Scientist: The surface this nanobody covers is a mostly helical patch, with an adjoining loop, on a bacterial HEPN domain-containing protein.

The target is: MESIVRQRVRTFWGKSEERLRAARLLLQQGFYEEAVSVSYYATLWAARALLLTEGAEPRTHEGVRTMLGLYFIRTGRLPQEVGKLFTRRLDDRMSADYSDVNFLSSEDAEEAIEQAERFLNAVRPLVEEYLKDTE

The starting nanobody, numbered sequentially along its chain, is: QVQLVESGGGLVQAGGSLRLSCAASGFTLDSAVAAWYRQAPGKEREWVAAINLPGIITRYADSVKGRFTISRDNAKNTVYLQMNSLKPEDTAVYYCNVISLGGDEDLPTYWGQGTQVTVSA

The predicted pose of the binder on its target:
Amino acid sequence: MESIVRQRVRTFWGKSEERLRAARLLLQQGFYEEAVSVSYYATLWAARALLLTEGAEPRTHEGVRTMLGLYFIRTGRLPQEVGKLFTRRLDDRMSADYSDVNFLSSEDAEEAIEQAERFLNAVRPLVEEYLKDTE
Amino acid sequence: QVQLVESGGGLVQAGGSLRLSCAASGFTLDSAVAAWYRQAPGKEREWVAAINLPGIITRYADSVKGRFTISRDNAKNTVYLQMNSLKPEDTAVYYCNVISLGGDEDLPTYWGQGTQVTVSA
Repeated sequence: MESIVRQRVRTFWGKSEERLRAARLLLQQGFYEEAVSVSYYATLWAARALLLTEGAEPRTHEGVRTMLGLYFIRTGRLPQEVGKLFTRRLDDRMSADYSDVNFLSSEDAEEAIEQAERFLNAVRPLVEEYLKDTE
Repeated sequence: QVQLVESGGGLVQAGGSLRLSCAASGFTLDSAVAAWYRQAPGKEREWVAAINLPGIITRYADSVKGRFTISRDNAKNTVYLQMNSLKPEDTAVYYCNVISLGGDEDLPTYWGQGTQVTVSA
């Protein structure tokens, strides 16, 4: 029987993958602001899945960034580039609240999705290793 | 449980019209983007039309612009696709797609089972 923590890691990871798929659909549908927003949530859930493998559950989006840095970037378990991807997605989401960013292009949405894909691809092996190691 | 149920498909002659419906249950459409896709035999599923939250902005694939109209009725929790001037190349299974924009749901994306549209020459 799989532990409750492992089930939650699987659930969080699943949420990330479903958001990435949803973002691609939104891009196809021409809803670029929505695609950017949902692609951020893909990175958020992937980061939360990874942090949960270390027993960390930050309550805020900034907490996620900080703990990702502390547990995985500073320790060399993930490249600094990956931390920059997360920060970029978080900052772009925050910027949408205050400007003409509602005027996003398809290229903006494609870039956001690509960056989310790169983030998930970097995190996936660590999550998968955790899910395989336990008995 | 979230369900999407399409209806309104059938056989129609070229130049005819059909109105597809997609009834949602288990959540409210006023928090979601809705779309129609179609898949002809031997082809990939392709996007047809989409309507955003709050239902003011619509988008269409080039192949259907001016012939198809997507709409939503939030009181009935239903999305519609009015298909006019139908052509044999519109023959496909039509699928309803709904994407919830909230960040916390287990699944943001749902698909219906599809409804067949057949347009005879």

Colleague: Structures and outcomes here are computed, with binding judged from predicted complexes rather than measured.

Scientist: Can I order I56D without worrying about losing binding?

Colleague: Yes, binding is predicted to improve, so this mutant becomes the incumbent, the design we build on. Neither residue at this CDR2 position steadily touches the target, and binder I57 loses its contact with target F31, so the contacts don't explain the gain.

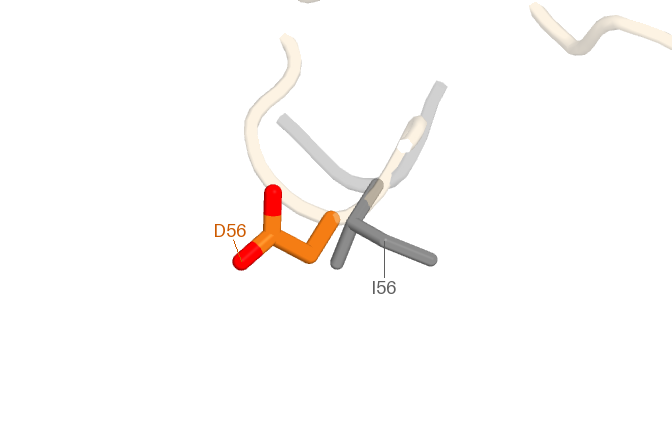
I56D, with the old side chain gray and the new orange; target residues, blue in close-ups, are too distant to appear. These views use one predicted model apiece and draw its polar contacts as dashes; the text goes by what most predictions agree on, which may be fewer bonds.

Scientist: Is binding better after L107A, or not?

Colleague: Better, in the prediction, and the incumbent keeps it. This CDR3 leucine only grazes target E18, whereas alanine sits against target V38. Binder N52 gains a hydrogen bond to target E34, and binder D106 a salt bridge to target R19. The smaller side chain may let the loop settle closer.

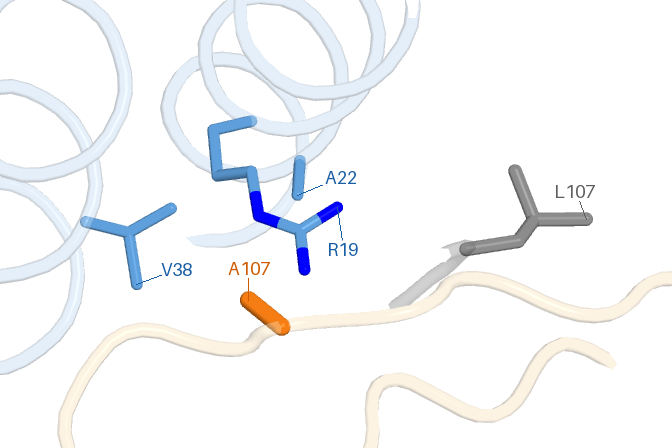
L107A, with the old binder overlaid on the new pose, beside target R19, A22 and V38.

Scientist: How does A35S with P108H change affinity?

Colleague: It's expected to lower it, so the incumbent stays. In CDR1, serine replaces alanine's packing against target Q29 with a hydrogen bond. In CDR3, proline skims target E18 and R19, while histidine hydrogen-bonds to E18. New bonds may not repay the cost of shedding water, but neither substitution is isolated.

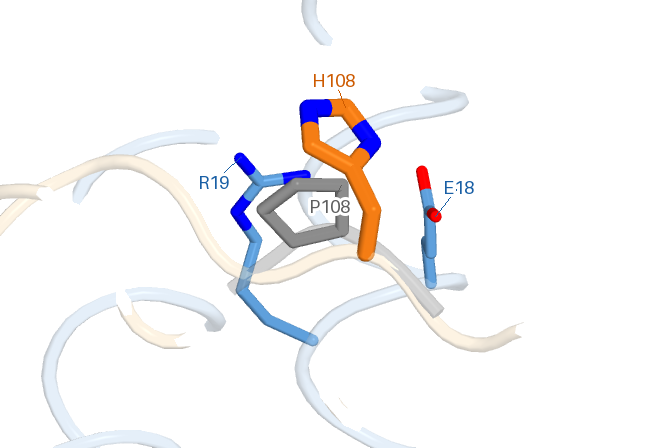
P108H beside target E18 and R19.

Scientist: Is the R59F and E105V mutant predicted to bind more strongly?

Colleague: No, predicted binding is comparable, and neither is kept. CDR2 position 59 shifts from target Q29 and F31 to G30 and F31. In CDR3, valine loses glutamate's contacts with target L44, W45, R48 and H61. New hydrogen bonds, from binder S100's backbone to target R19 and binder T109 to target E18, may compensate.

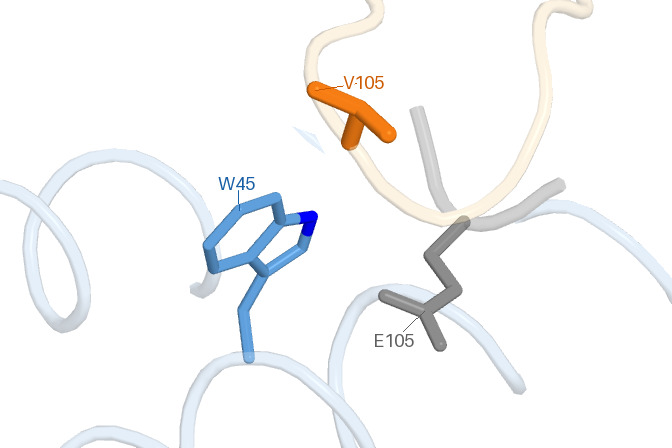
E105V, with the old binder overlaid on the new pose, beside target W45.

Scientist: I'm worried P108T with T109I might wreck binding. Should I be?

Colleague: No, they're predicted to enhance it, and both join the incumbent. CDR3 position 108 still just brushes target E18 and R19. Isoleucine keeps position 109's backbone hydrogen bond to target E18 and adds packing against E18, R21, A22 and L25. Covering that helix with a hydrophobic side chain plausibly helps, though the substitutions aren't tested separately.

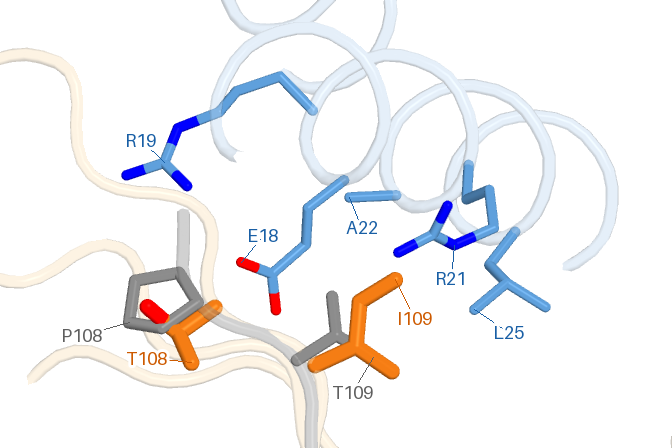
T109I and P108T beside target E18, R19, R21, A22 and L25.

Scientist: Does N97Y weaken or strengthen the association?

Colleague: It greatly weakens the modelled association and is dropped. This CDR3 asparagine hydrogen-bonds to target Q29, while tyrosine leans on target L25. Other binder contacts with target Q28, Q29 and G30 disappear, suggesting the ring is too bulky here.

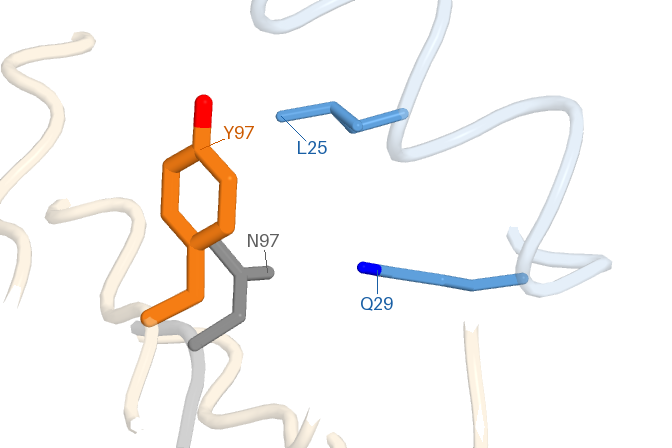
N97Y beside target L25 and Q29.

Scientist: Can I order A32S with D104L without risking binding?

Colleague: No, predicted binding drops, so the incumbent stands. CDR1 position 32 has no lasting contact either way. In CDR3, leucine trades aspartate's salt bridge with target R93 for packing on target Y41, and binder E105 loses its hydrogen bond to target H61. Those polar losses may matter, though A32S could contribute.

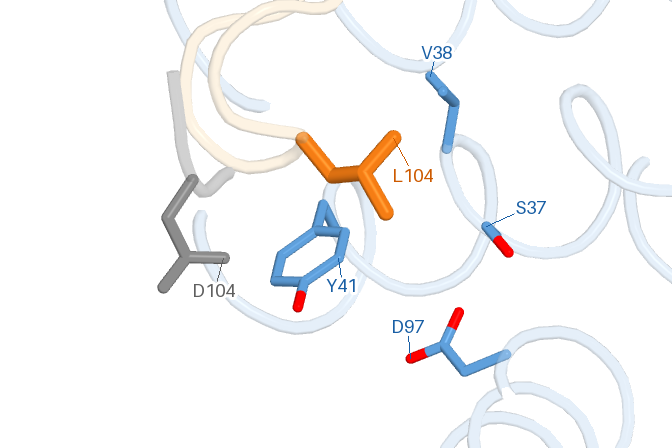
D104L, with the old binder overlaid on the new pose, beside target S37, V38, Y41 and D97.

Scientist: Is binding better after V33I, or not?

Colleague: Not better; it's predicted to be unchanged, so valine stays. Both residues at this CDR1 position rest on target L26 and F31. Isoleucine also reaches target E34, but binder L101 loses that contact, perhaps an even trade.

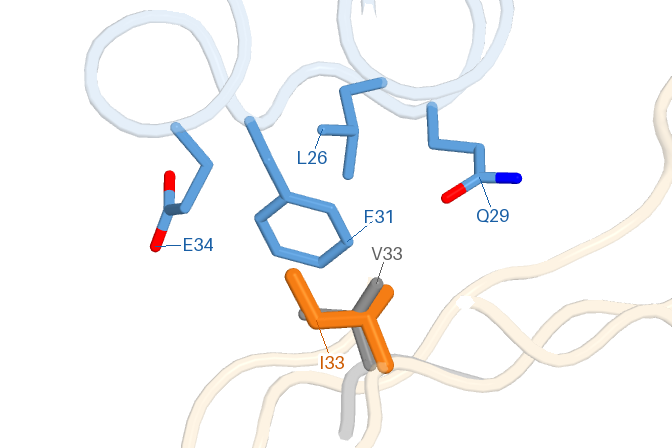
V33I beside target L26, Q29, F31 and E34.

Scientist: How does D106Y with I109D change affinity?

Colleague: Computed affinity falls sharply, and both CDR3 substitutions are discarded. Tyrosine exchanges the salt bridge to target R19 for a backbone hydrogen bond, bonds to target S37 and lies against V38 and Y41. Aspartate at 109 pairs with target R21 and still touches L25, but loses E18 and A22. Putting charge on that partly hydrophobic patch may be costly, though the pair leaves blame uncertain.

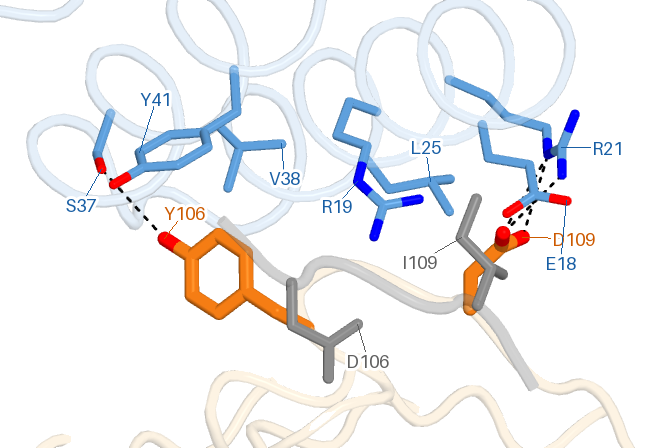
I109D and D106Y beside target E18, R19, R21, L25, S37, V38 and Y41.

Scientist: Is the S100D mutant predicted to bind more strongly?

Colleague: No, the prediction is similar, so serine remains. Neither residue at this CDR3 position holds onto the target, which may explain why the charge is tolerated.

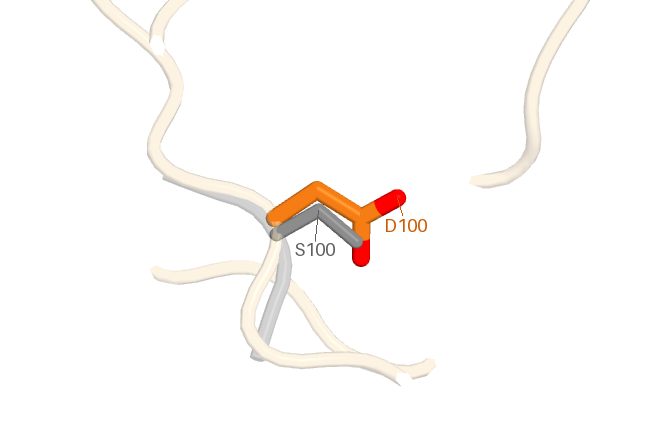
S100D, with no target residue near enough to draw.

Scientist: Should I worry that D30I might wreck binding?

Colleague: No, it leaves predicted binding alone, and isn't adopted. This CDR1 position makes no stable contact before or after. Binder D104 loses its salt bridge to target R93, so that bridge appears dispensable.

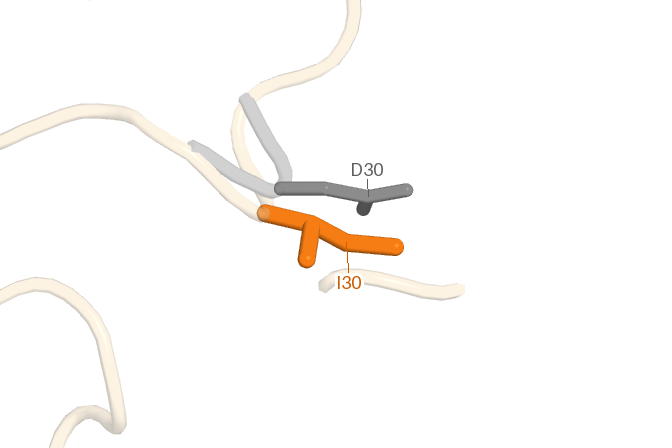
D30I, with no target residue near enough to draw.

Scientist: Does L53P with D106F weaken or strengthen the association?

Colleague: Neither, by prediction, so the incumbent holds. Proline removes a faint CDR2 contact with target E34. Phenylalanine, like the earlier tyrosine, gives up the salt bridge to target R19 for a backbone hydrogen bond and packing against V38 and Y41. That hints that I109D drove the earlier loss, without proving it.

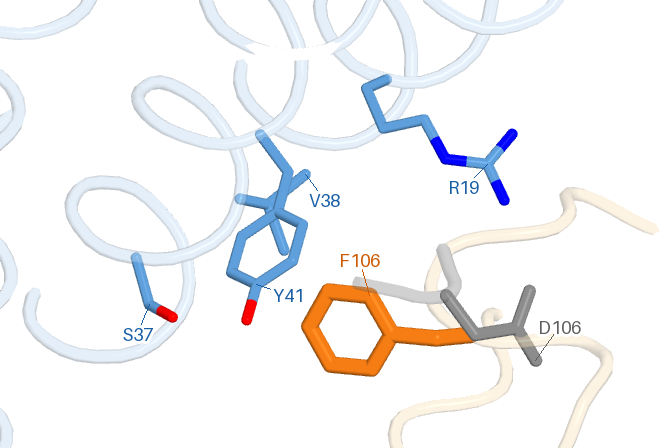
D106F beside target R19, S37, V38 and Y41.

Scientist: Can I order P54A without losing binding?

Colleague: Yes, binding is expected to hold steady, though the incumbent keeps proline. Neither residue at this CDR2 position consistently meets the target.

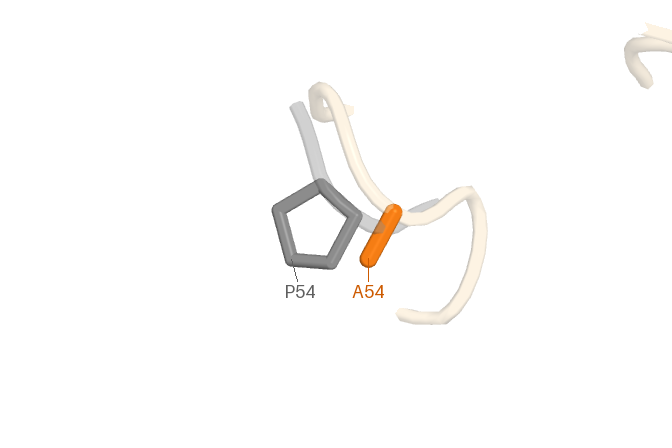
P54A, with no target residue near enough to draw.

Scientist: Is binding better after N97L, or not?

Colleague: Not better; modelled binding is about the same, and asparagine stays. Like tyrosine, leucine loses the hydrogen bond to target Q29 and touches L25. Losing that bond therefore seems affordable, and tyrosine's size or shape is the likelier problem.

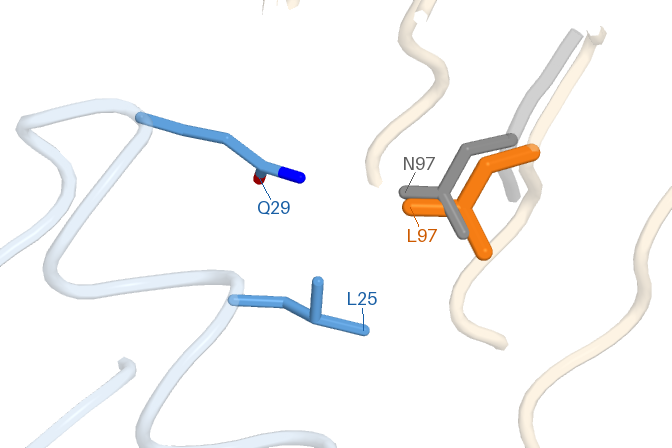
N97L beside target L25 and Q29.

Scientist: How does N52W with T108R change affinity?

Colleague: It's predicted to lower it greatly, so neither carries forward. CDR2 position 52 rests on target F31 either way. Threonine at 108 grazes target E18 and R19, whereas arginine brings its positive charge near target K15. Binder R59 also lets go of target G30. Repulsion, tryptophan's bulk or both could be responsible.

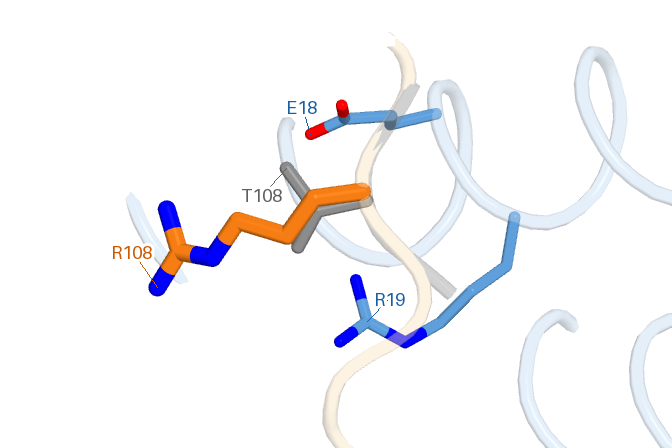
T108R beside target E18 and R19.

Scientist: Is the L53I and E105L mutant predicted to bind more strongly?

Colleague: No, it's predicted to bind more weakly and is set aside. Position 53 loses its light touch on target E34. Leucine at 105 retains the backbone hydrogen bond to target R19 and packing on Y41, but loses glutamate's salt bridge to R48, hydrogen bond to H61 and packing on L44 and H61. The missing carboxylate is a suspect, though L53I isn't excluded.

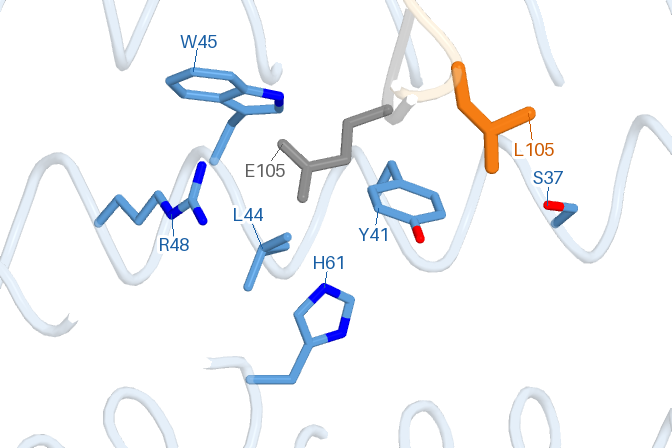
E105L beside target S37, Y41, L44, W45, R48 and H61.

Scientist: I'm worried E105Y might wreck binding. Should I be?

Colleague: Yes, binding is predicted to worsen, so glutamate stays. Of its contacts, tyrosine retains only target Y41. This single substitution suggests an acidic side chain suits the site by target R48 and H61. Still, valine was tolerated alongside R59F in an earlier incumbent, so the preference may depend on context.

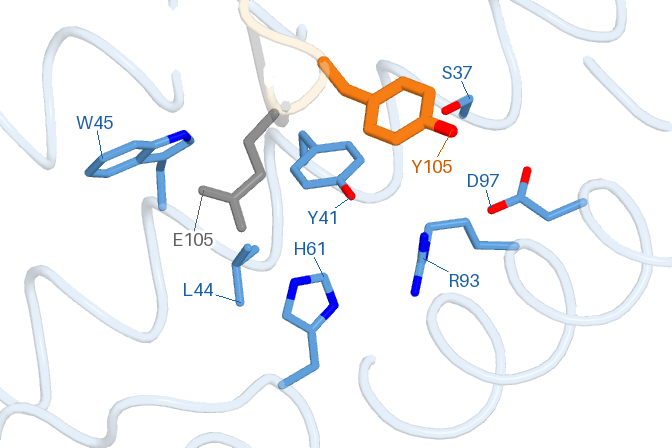
E105Y beside target residues including Y41, L44, W45 and H61.

Scientist: Which design is best overall?

Colleague: The incumbent carrying I56D, L107A, P108T and T109I. Its predicted binding is far better than the start's, with a confidently modelled interface.

Its sequence is: QVQLVESGGGLVQAGGSLRLSCAASGFTLDSAVAAWYRQAPGKEREWVAAINLPGDITRYADSVKGRFTISRDNAKNTVYLQMNSLKPEDTAVYYCNVISLGGDEDATIYWGQGTQVTVSA

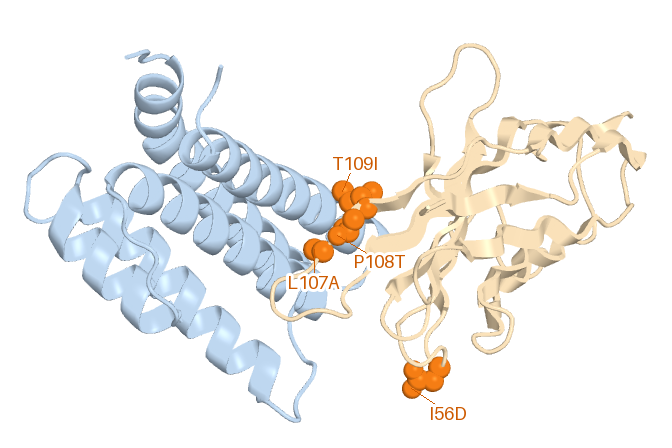
The final complex, with the target pale blue, the binder pale orange and substituted side chains as orange spheres.

Scientist: So what does this target want from a binder?

Colleague: The predictions favor hydrophobic cover over target A22, L25, L26 and F31, supplied by binder V33, I99, I109 and W111, while binder Y37 and W47 hold target Q28 and Q29. In CDR3, they favor a small residue at 107, threonine and isoleucine together at 108 and 109, and glutamate at 105 facing target R48 and H61. Aspartate at binder 56 is favored for reasons the contacts don't reveal, while the salt bridges from binder D104 and D106 look less essential.

They argue against tyrosine at binder 97 or 105. Less certainly, because the evidence comes from paired substitutions, they disfavor negative charge at 109, arginine or histidine at 108, and leucine at 104 or 105.